# Substitutions in a nanobody directed at a heavy-metal-associated domain

A cysteine at the start of a helix, followed three positions later by another, marks this site on a heavy-metal-associated domain-containing protein from Eubacteriales. Structures and binding changes alike come from computation rather than experiment.

Target: MRVFMSKQYLLEGLCCEKCAAKIEKGINQLGGVQKAAVDPETTILSIDFKPDATADSLFEEIKKIVETNDPDVVIKNGVA

Starting nanobody: QVQLVESGGGLVQAGGSLRLSCGASGTTSIPDGMGWYRQASGKQRELVASIWGSGRINYADSVKGRFTISRDNAKNTVYLQMNSLKPEDTAVYYCKAVDVDDDSNYHYWGQGTQVTVSS

Predicted complex (target, then binder):
């Protein structure tokens, strides 16, 4: 049985539709990512990982992409 | 280059109100995003409120219901109305603006304005 692991991150401080779009694009291009989306209403980044990847293994790359597009965003776990 | 200048800070009694202003100069276009951050002594800078290019607004939970962000696009100015102020709102308040083109994201900060809330 194939199970996709998912993770949500709150992108606290995200305030720009174009920034959100660039973050989505960058994360969707990462190896190990099945799909990523940013919800502008909640500022939650949702990531579905491929079966052979984990959130922990990709976190530094995800963090770099977010910070490159908005260095003032604080990444928190998506459970508020 | 965009320049941001905050004003409206000061000393106020708990329960009082202040209105912060942030004027943006050096641009003819509306920024893609603007917001207010604050930094209390010895703490990390934190989001207070943001307004997206589309007009969407986000607030930190700690200020929801007490603070209101608004924007006057004709003046390229963003405001923060702060009501029911508490001593824990004491901080330097910074205005931020974001402009995005295809190749680069430009981030601008003001110099900050001190807000002090006495008990």
């Amino acid at each position: 049985m194939r199970v996709f692991m998912s993770k949500q991150y709150l992108l606290e401080g995200l305030c720009c539709e174009k920034c959100a779009a660039k973050i989505e694009k960058g994360i969707n291009q990462l190896g190990g990512v099945q799909k990523a989306a940013v919800d502008p209403e909640t500022t939650i980044l949702s990531i579905d990982f491929k079966p052979d990847a984990t959130a922990d293994s990709l976190f530094e790359e995800i963090k770099k992409i977010v910070e490159t597009n908005d260095p003032d965003v604080v990444i928190k776990n998506g459970v508020a | 280059q965009v320049q941001l200048v905050e004003s409206g800070g000061g000393l106020v009694q708990a329960g009082g109100s202040l209105r912060l202003s942030c004027g943006a100069s050096g641009t003819t276009s509306i920024p893609d995003g603007m917001g207010w951050y604050r930094q209390a002594s010895g703490k990390q800078r934190e989001l207070v409120a943001s307004i997206w290019g589309s007009g969407r607004i986000n607030y930190a939970d700690s200020v929801k219901g007490r603070f209101t962000i608004s924007r006057d696009n004709a003046k390229n100015t963003v405001y923060l109305q702060m009501n029911s102020l508490k001593p824990e709102d004491t901080a330097v308040y910074y205005c931020k603006a974001v402009d995005v083109d295809d190749d680069s994201n430009y981030h601008y900060w003001g110099q900050g304005t001190q807000v002090t809330v006495s008990s």

Numbering is sequential along each chain, not by an antibody scheme. Target residues are identified as such, and all others belong to the nanobody. Each variant is built from, and compared with, the best design so far.

## Ser54 to Ala, Val98 to Thr

Ser54, in CDR2, hydrogen bonds to target Glu17, while Val98, in CDR3, packs against target Cys16. Replacing both is predicted to be deleterious. Ala54 only grazes the glutamate, and Thr98 keeps the cysteine contact. Either the lost hydrogen bonds or the added polarity beside the cysteine could be responsible.

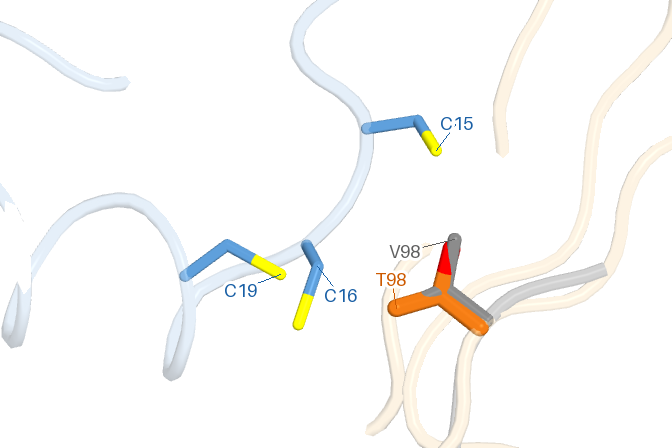
Val98 to Thr beside target Cys15, Cys16 and Cys19, with the old side chain gray, the new one orange and target residues blue. Throughout, dashed lines are the polar contacts of just the one model drawn; the discussion ignores those that don't recur across predictions.

## Asp103 to Tyr

Asp103, in CDR3, just brushes target Lys22. The substitution is predicted to be neutral and is not kept. Tyrosine makes no lasting contact, suggesting a position peripheral to the interface.

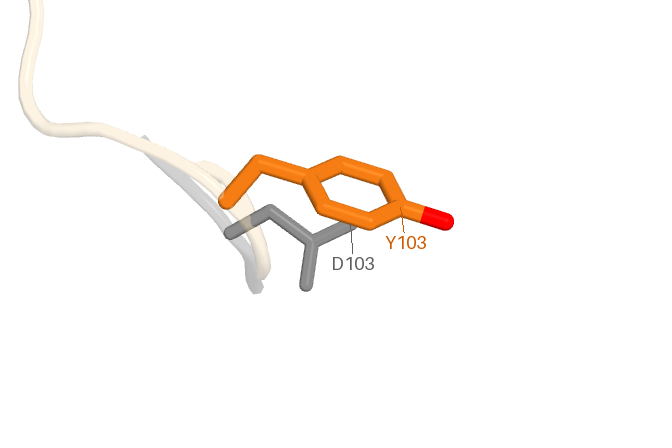
Asp103 to Tyr, with no target residue close enough to draw.

## Gly33 to His, Arg56 to Val, Asn58 to Tyr, Asp102 to Asn

Arg56, in CDR2, forms a salt bridge with target Glu17 and packs on target Pro40. Gly33 (CDR1), Asn58 (CDR2) and Asp102 touch the target only lightly. Predicted affinity falls sharply. The complex cannot be modelled reliably, and no single substitution can be blamed.

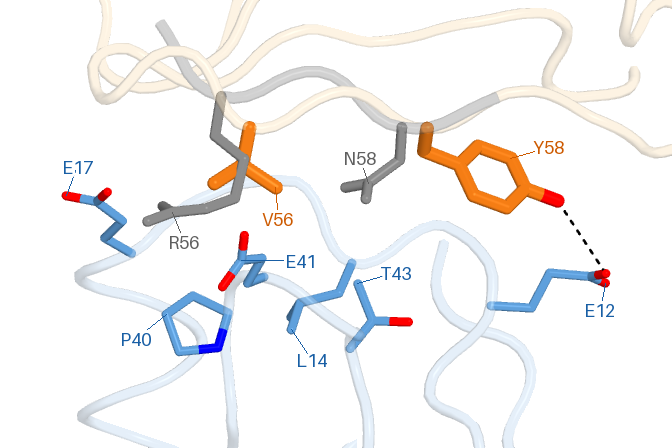
Arg56 to Val and Asn58 to Tyr near target Glu17, Pro40 and Glu41.

## Asn58 to Asp

Asn58 grazes target Leu14, Pro40, Glu41 and Thr43. This substitution is predicted to be deleterious. Aspartate stays near only the leucine and threonine, although Arg56 gains hydrogen bonds to the target backbone. A negative charge probably sits poorly near target Glu41.

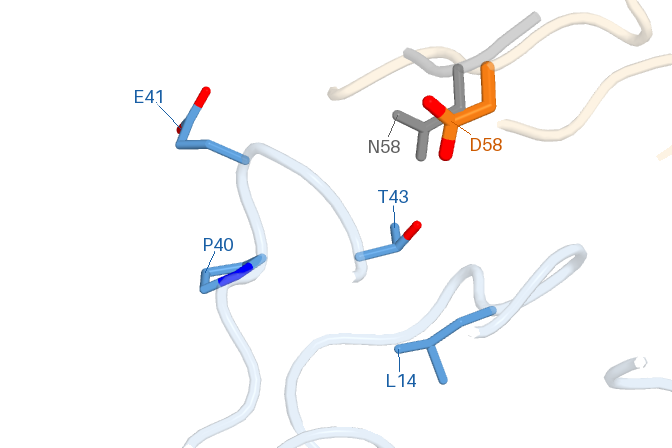
Asn58 to Asp among target Leu14, Pro40, Glu41 and Thr43.

## Ser50 to Leu, Lys96 to Ser, Asp102 to Gln, Ser104 to Lys

Lys96, in CDR3, forms salt bridges with target Asp70 and Asp72. Ser50, in CDR2, lies near target Leu14 and Cys15, and Asp102 and Ser104 skim target Lys22. The combination is predicted to be strongly deleterious. No trustworthy arrangement emerges; lost charge pairing and crowding at position 50 are both plausible causes.

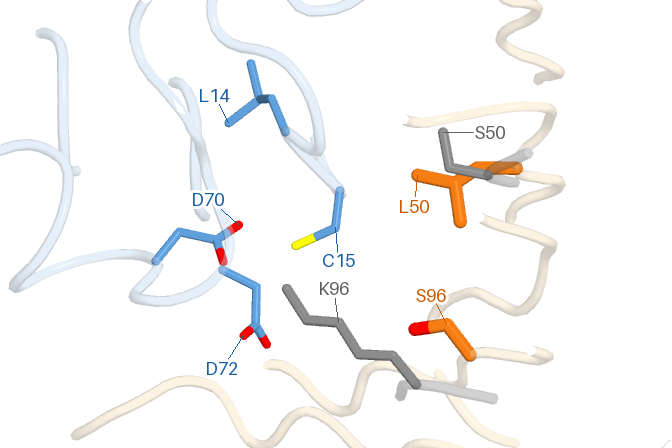
Lys96 to Ser and Ser50 to Leu with target Leu14, Cys15, Asp70 and Asp72.

## Gly53 to Ser, Ser54 to Gly, Asn58 to Ser, Asp101 to Glu

Gly53 and Ser54 hydrogen bond to target Glu17, the backbone of Asp101 bonds to target Lys22, and Asn58 makes glancing contacts. Predicted affinity falls. The binding geometry is uncertain, though losing the Ser54 hydroxyl may contribute.

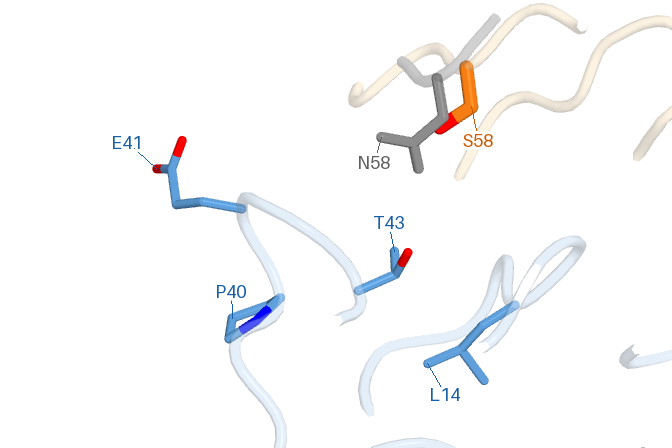
Asn58 to Ser near target Leu14, Pro40, Glu41 and Thr43.

## Trp52 to Val, Ser54 to His, Asn105 to Glu, His107 to Val

In CDR2, Trp52 covers target Leu14 through Glu17 and Pro40, and Ser54 bonds to target Glu17. In CDR3, Asn105 hydrogen bonds to target Lys22 and Asn69, while His107 rests on target Asp70 and Pro71. A steep fall in affinity is predicted, with no dependable placement of the nanobody. Valine is unlikely to replace the indole's broad surface, but all four changes could matter.

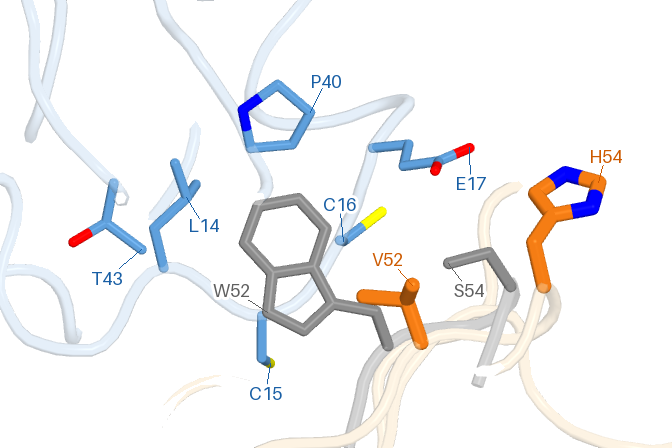
Trp52 to Val and Ser54 to His beside target Leu14 through Glu17, Pro40 and Thr43.

## Arg56 to His

Arg56 pairs with target Glu17 and lies against target Pro40. Histidine is predicted to be beneficial, and this variant becomes the best design so far. The salt bridge disappears, but His56 packs on target Pro40 and Glu41 and hydrogen bonds to the latter. Trp52 also reaches target Ala20. A flat ring may fit this loop better than a long, flexible chain.

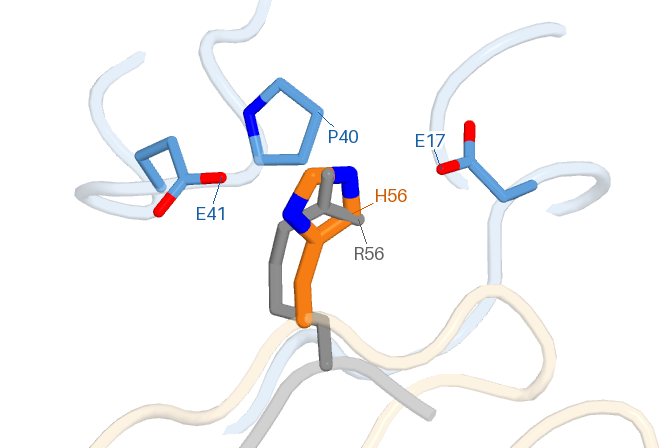
Arg56 to His with target Glu17, Pro40 and Glu41.

## Asp32 to Leu, Ile51 to Trp, Ser54 to His, Asp103 to Ser

Asp32, in CDR1, packs on target Cys16 and forms a salt bridge with target Lys18. Ser54 bonds to target Glu17, while Ile51 (CDR2) and Asp103 make marginal contact. Predicted affinity falls greatly, and the new contacts cannot be established. Bulk at position 51 or 54 might distort CDR2.

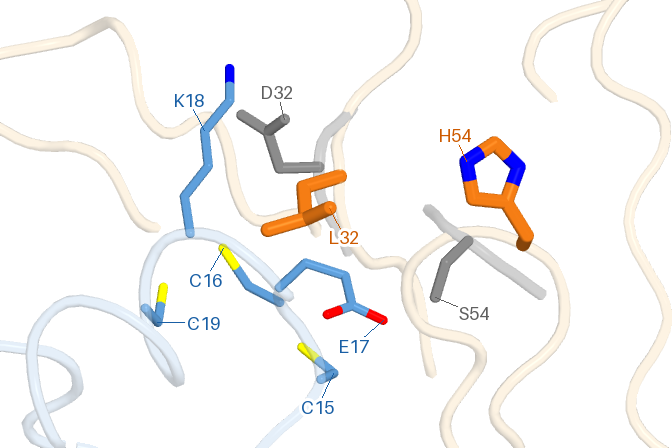
Asp32 to Leu and Ser54 to His near target Cys15 through Cys19, with the variant superposed on the earlier design's pose.

## Asp32 to Asn

Here only Asp32 changes, giving up the charge that pairs with target Lys18. The predicted effect is neutral, and aspartate stays. Asn32 still packs on target Cys16 but leaves the lysine, so that salt bridge appears to contribute little.

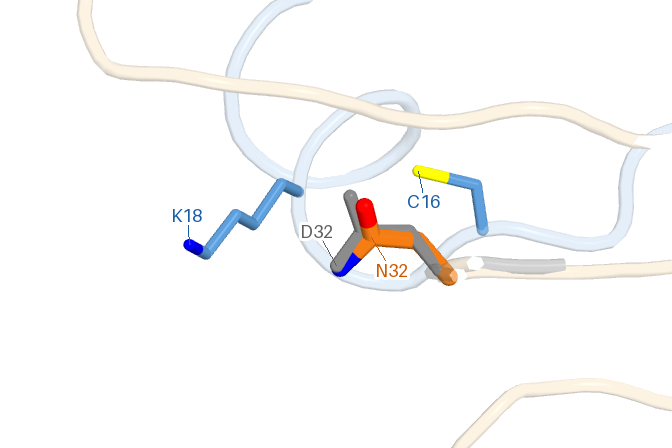
Asp32 to Asn beside target Cys16 and Lys18.

## His56 to Trp, Val100 to Ala

His56 contacts target Pro40 and Glu41, and Val100, in CDR3, packs on target Cys16, Lys18 and Lys22. Predicted affinity rises, and both substitutions are carried forward. Trp56 keeps the packing without the hydrogen bond. Ala100 packs only on target Lys18, Asp32 loses its salt bridge, and Asn105 now meets target Cys19. The smaller alanine may let CDR3 settle against the helix, although this variant cannot separate the two changes.

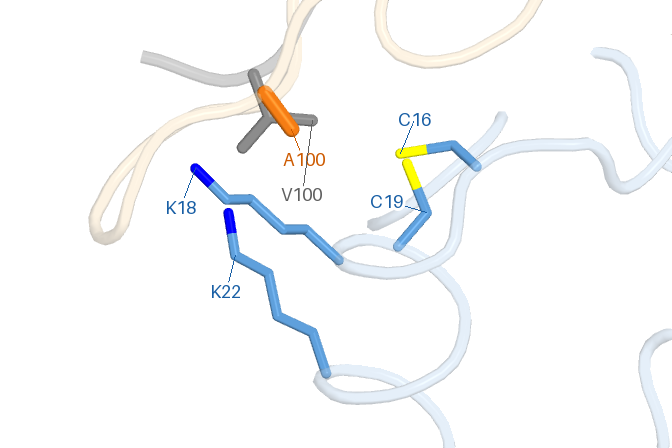
Val100 to Ala with target Cys16, Lys18, Cys19 and Lys22.

## Asp102 to Glu, Ser104 to Arg

Asp102 brushes target Lys22, and the backbone of Ser104 hydrogen bonds to it. The pair is predicted to be neutral and is set aside. Both new residues merely graze the lysine, while Asp32 regains its salt bridge. The tip of CDR3 seems tolerant.

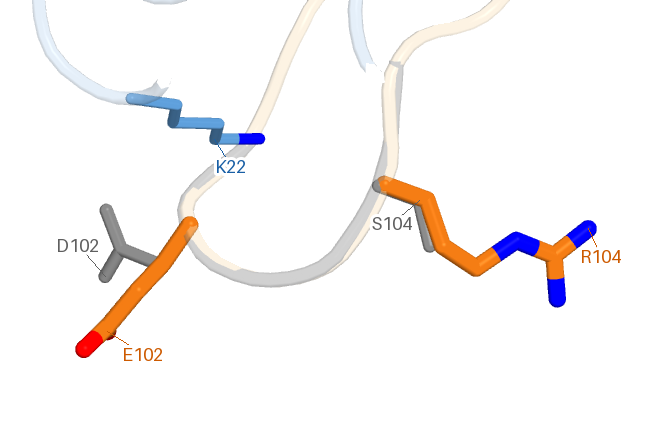
Ser104 to Arg and Asp102 to Glu near target Lys22.

## Ile51 to Val

Ile51 makes slight contact with target Cys15. Shortening it is predicted to be deleterious. Valine touches the cysteine just as lightly, and framework Tyr37 gains a hydrogen bond to the backbone of target Gly13. The contacts do not explain the loss; isoleucine may support CDR2 from within.

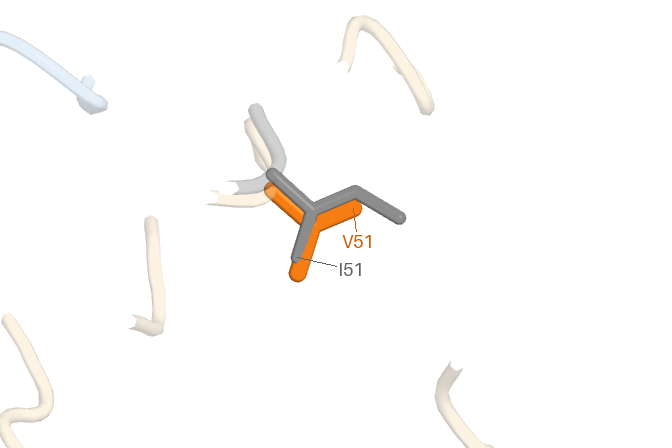
Ile51 to Val, with no target residue within drawing range.

## Met34 to Val, Gly53 to Arg, Asp102 to Glu, Asp103 to Tyr

Met34 (CDR1) and Gly53 lie at the edge of target Cys15, and both aspartates skim target Lys22. Together the substitutions are predicted to be beneficial, giving a new best design so far. Arg53 has no persistent target contact, and the other three remain marginal. Asp32 recovers its salt bridge, but that also happened in a neutral variant. The gain may be indirect and cannot be assigned to one substitution.

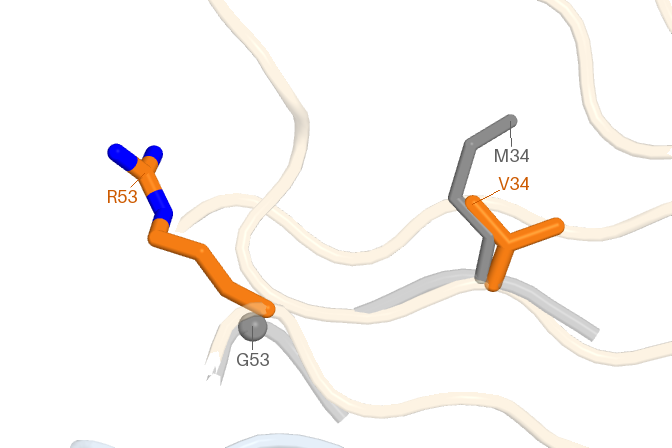
Gly53 to Arg and Met34 to Val, with no target residue near enough to show.

## Trp56 to His

Trp56 packs on target Pro40 and Glu41. Restoring histidine leaves predicted affinity essentially unchanged, so tryptophan remains. His56 keeps that packing and hydrogen bonds to the glutamate. Either ring seems to serve, which suggests that Val100 to Ala supplied the earlier paired gain.

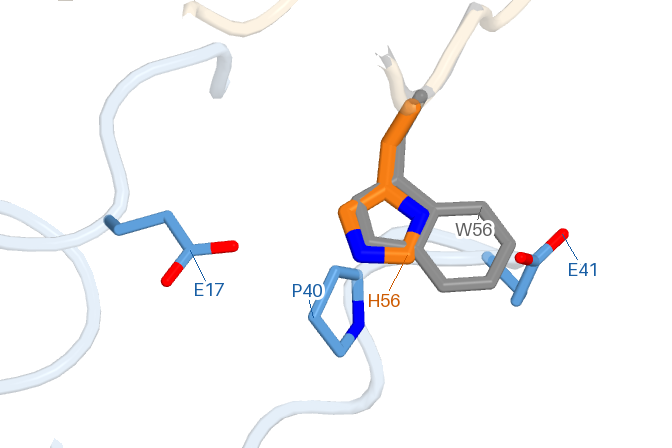
Trp56 to His with target Glu17, Pro40 and Glu41.

## Ser50 to Leu

Ser50 lightly touches target Leu14 and Cys15. Leucine is predicted to be strongly deleterious. The nanobody shifts, leaving Leu50 grazing target Gly13. Framework Leu47 loses its packing on that glycine, and Trp52 loses both its hydrogen bond to the backbone of target Leu14 and its contact with target Ala20. There is probably too little room here for leucine.

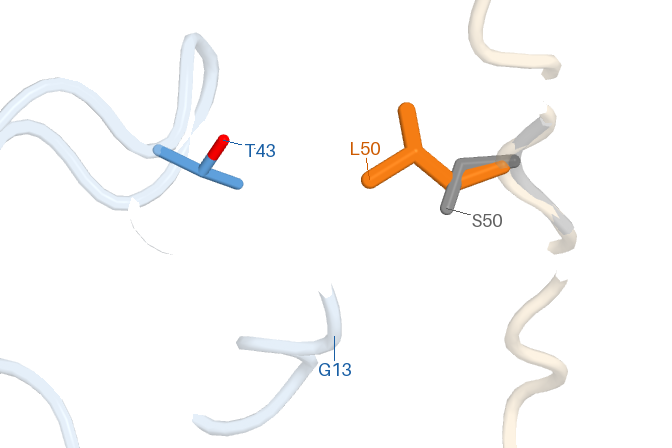
Ser50 to Leu near target Gly13 and Thr43, with the old binder superposed on the new pose.

## The resulting design

The best design overall carries Val34, Arg53, Trp56, Ala100, Glu102 and Tyr103. Its interface is modelled with confidence, and its predicted affinity is far above that of the starting nanobody.

Final nanobody: QVQLVESGGGLVQAGGSLRLSCGASGTTSIPDGVGWYRQASGKQRELVASIWRSGWINYADSVKGRFTISRDNAKNTVYLQMNSLKPEDTAVYYCKAVDADEYSNYHYWGQGTQVTVSS

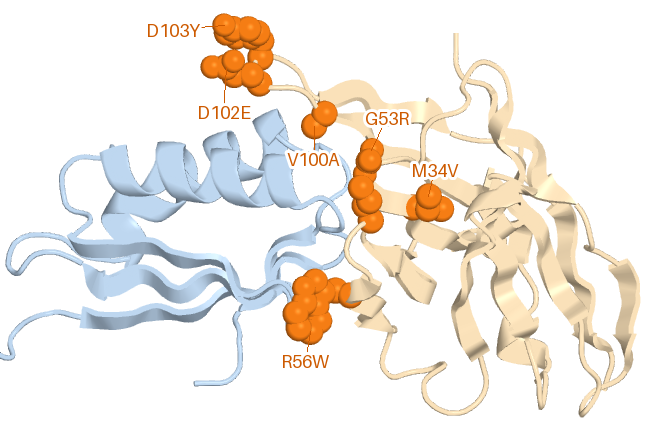
The final complex, with the target pale blue, the nanobody pale orange and side chains that differ from the start as orange spheres.

## What the target asks of a binder

The predictions favor a broad aromatic residue, Trp52, across the target's cysteine-bearing loop and helix, and histidine or tryptophan at position 56 against target Pro40 and Glu41. Ser54 offers a hydroxyl to target Glu17. Val98 and a small Ala100 supply nonpolar contact with target Cys16 and Lys18.

Further along, Asn105 hydrogen bonds to target Lys22 and Asn69, and His107 packs on target Asp70 and Pro71. Lys96 meets the acidic pair of target Asp70 and Asp72, with framework Arg45 and Trp109 also engaging the latter. Support for these roles comes from modelled contacts and combined substitutions, since none of these residues was changed alone.

The predictions argue against bulk at position 50, a negative charge at 58 and shortening Ile51, even though all three positions make little direct contact in the starting design. Positions 102 to 104 appear more forgiving, and the Asp32 salt bridge seems optional.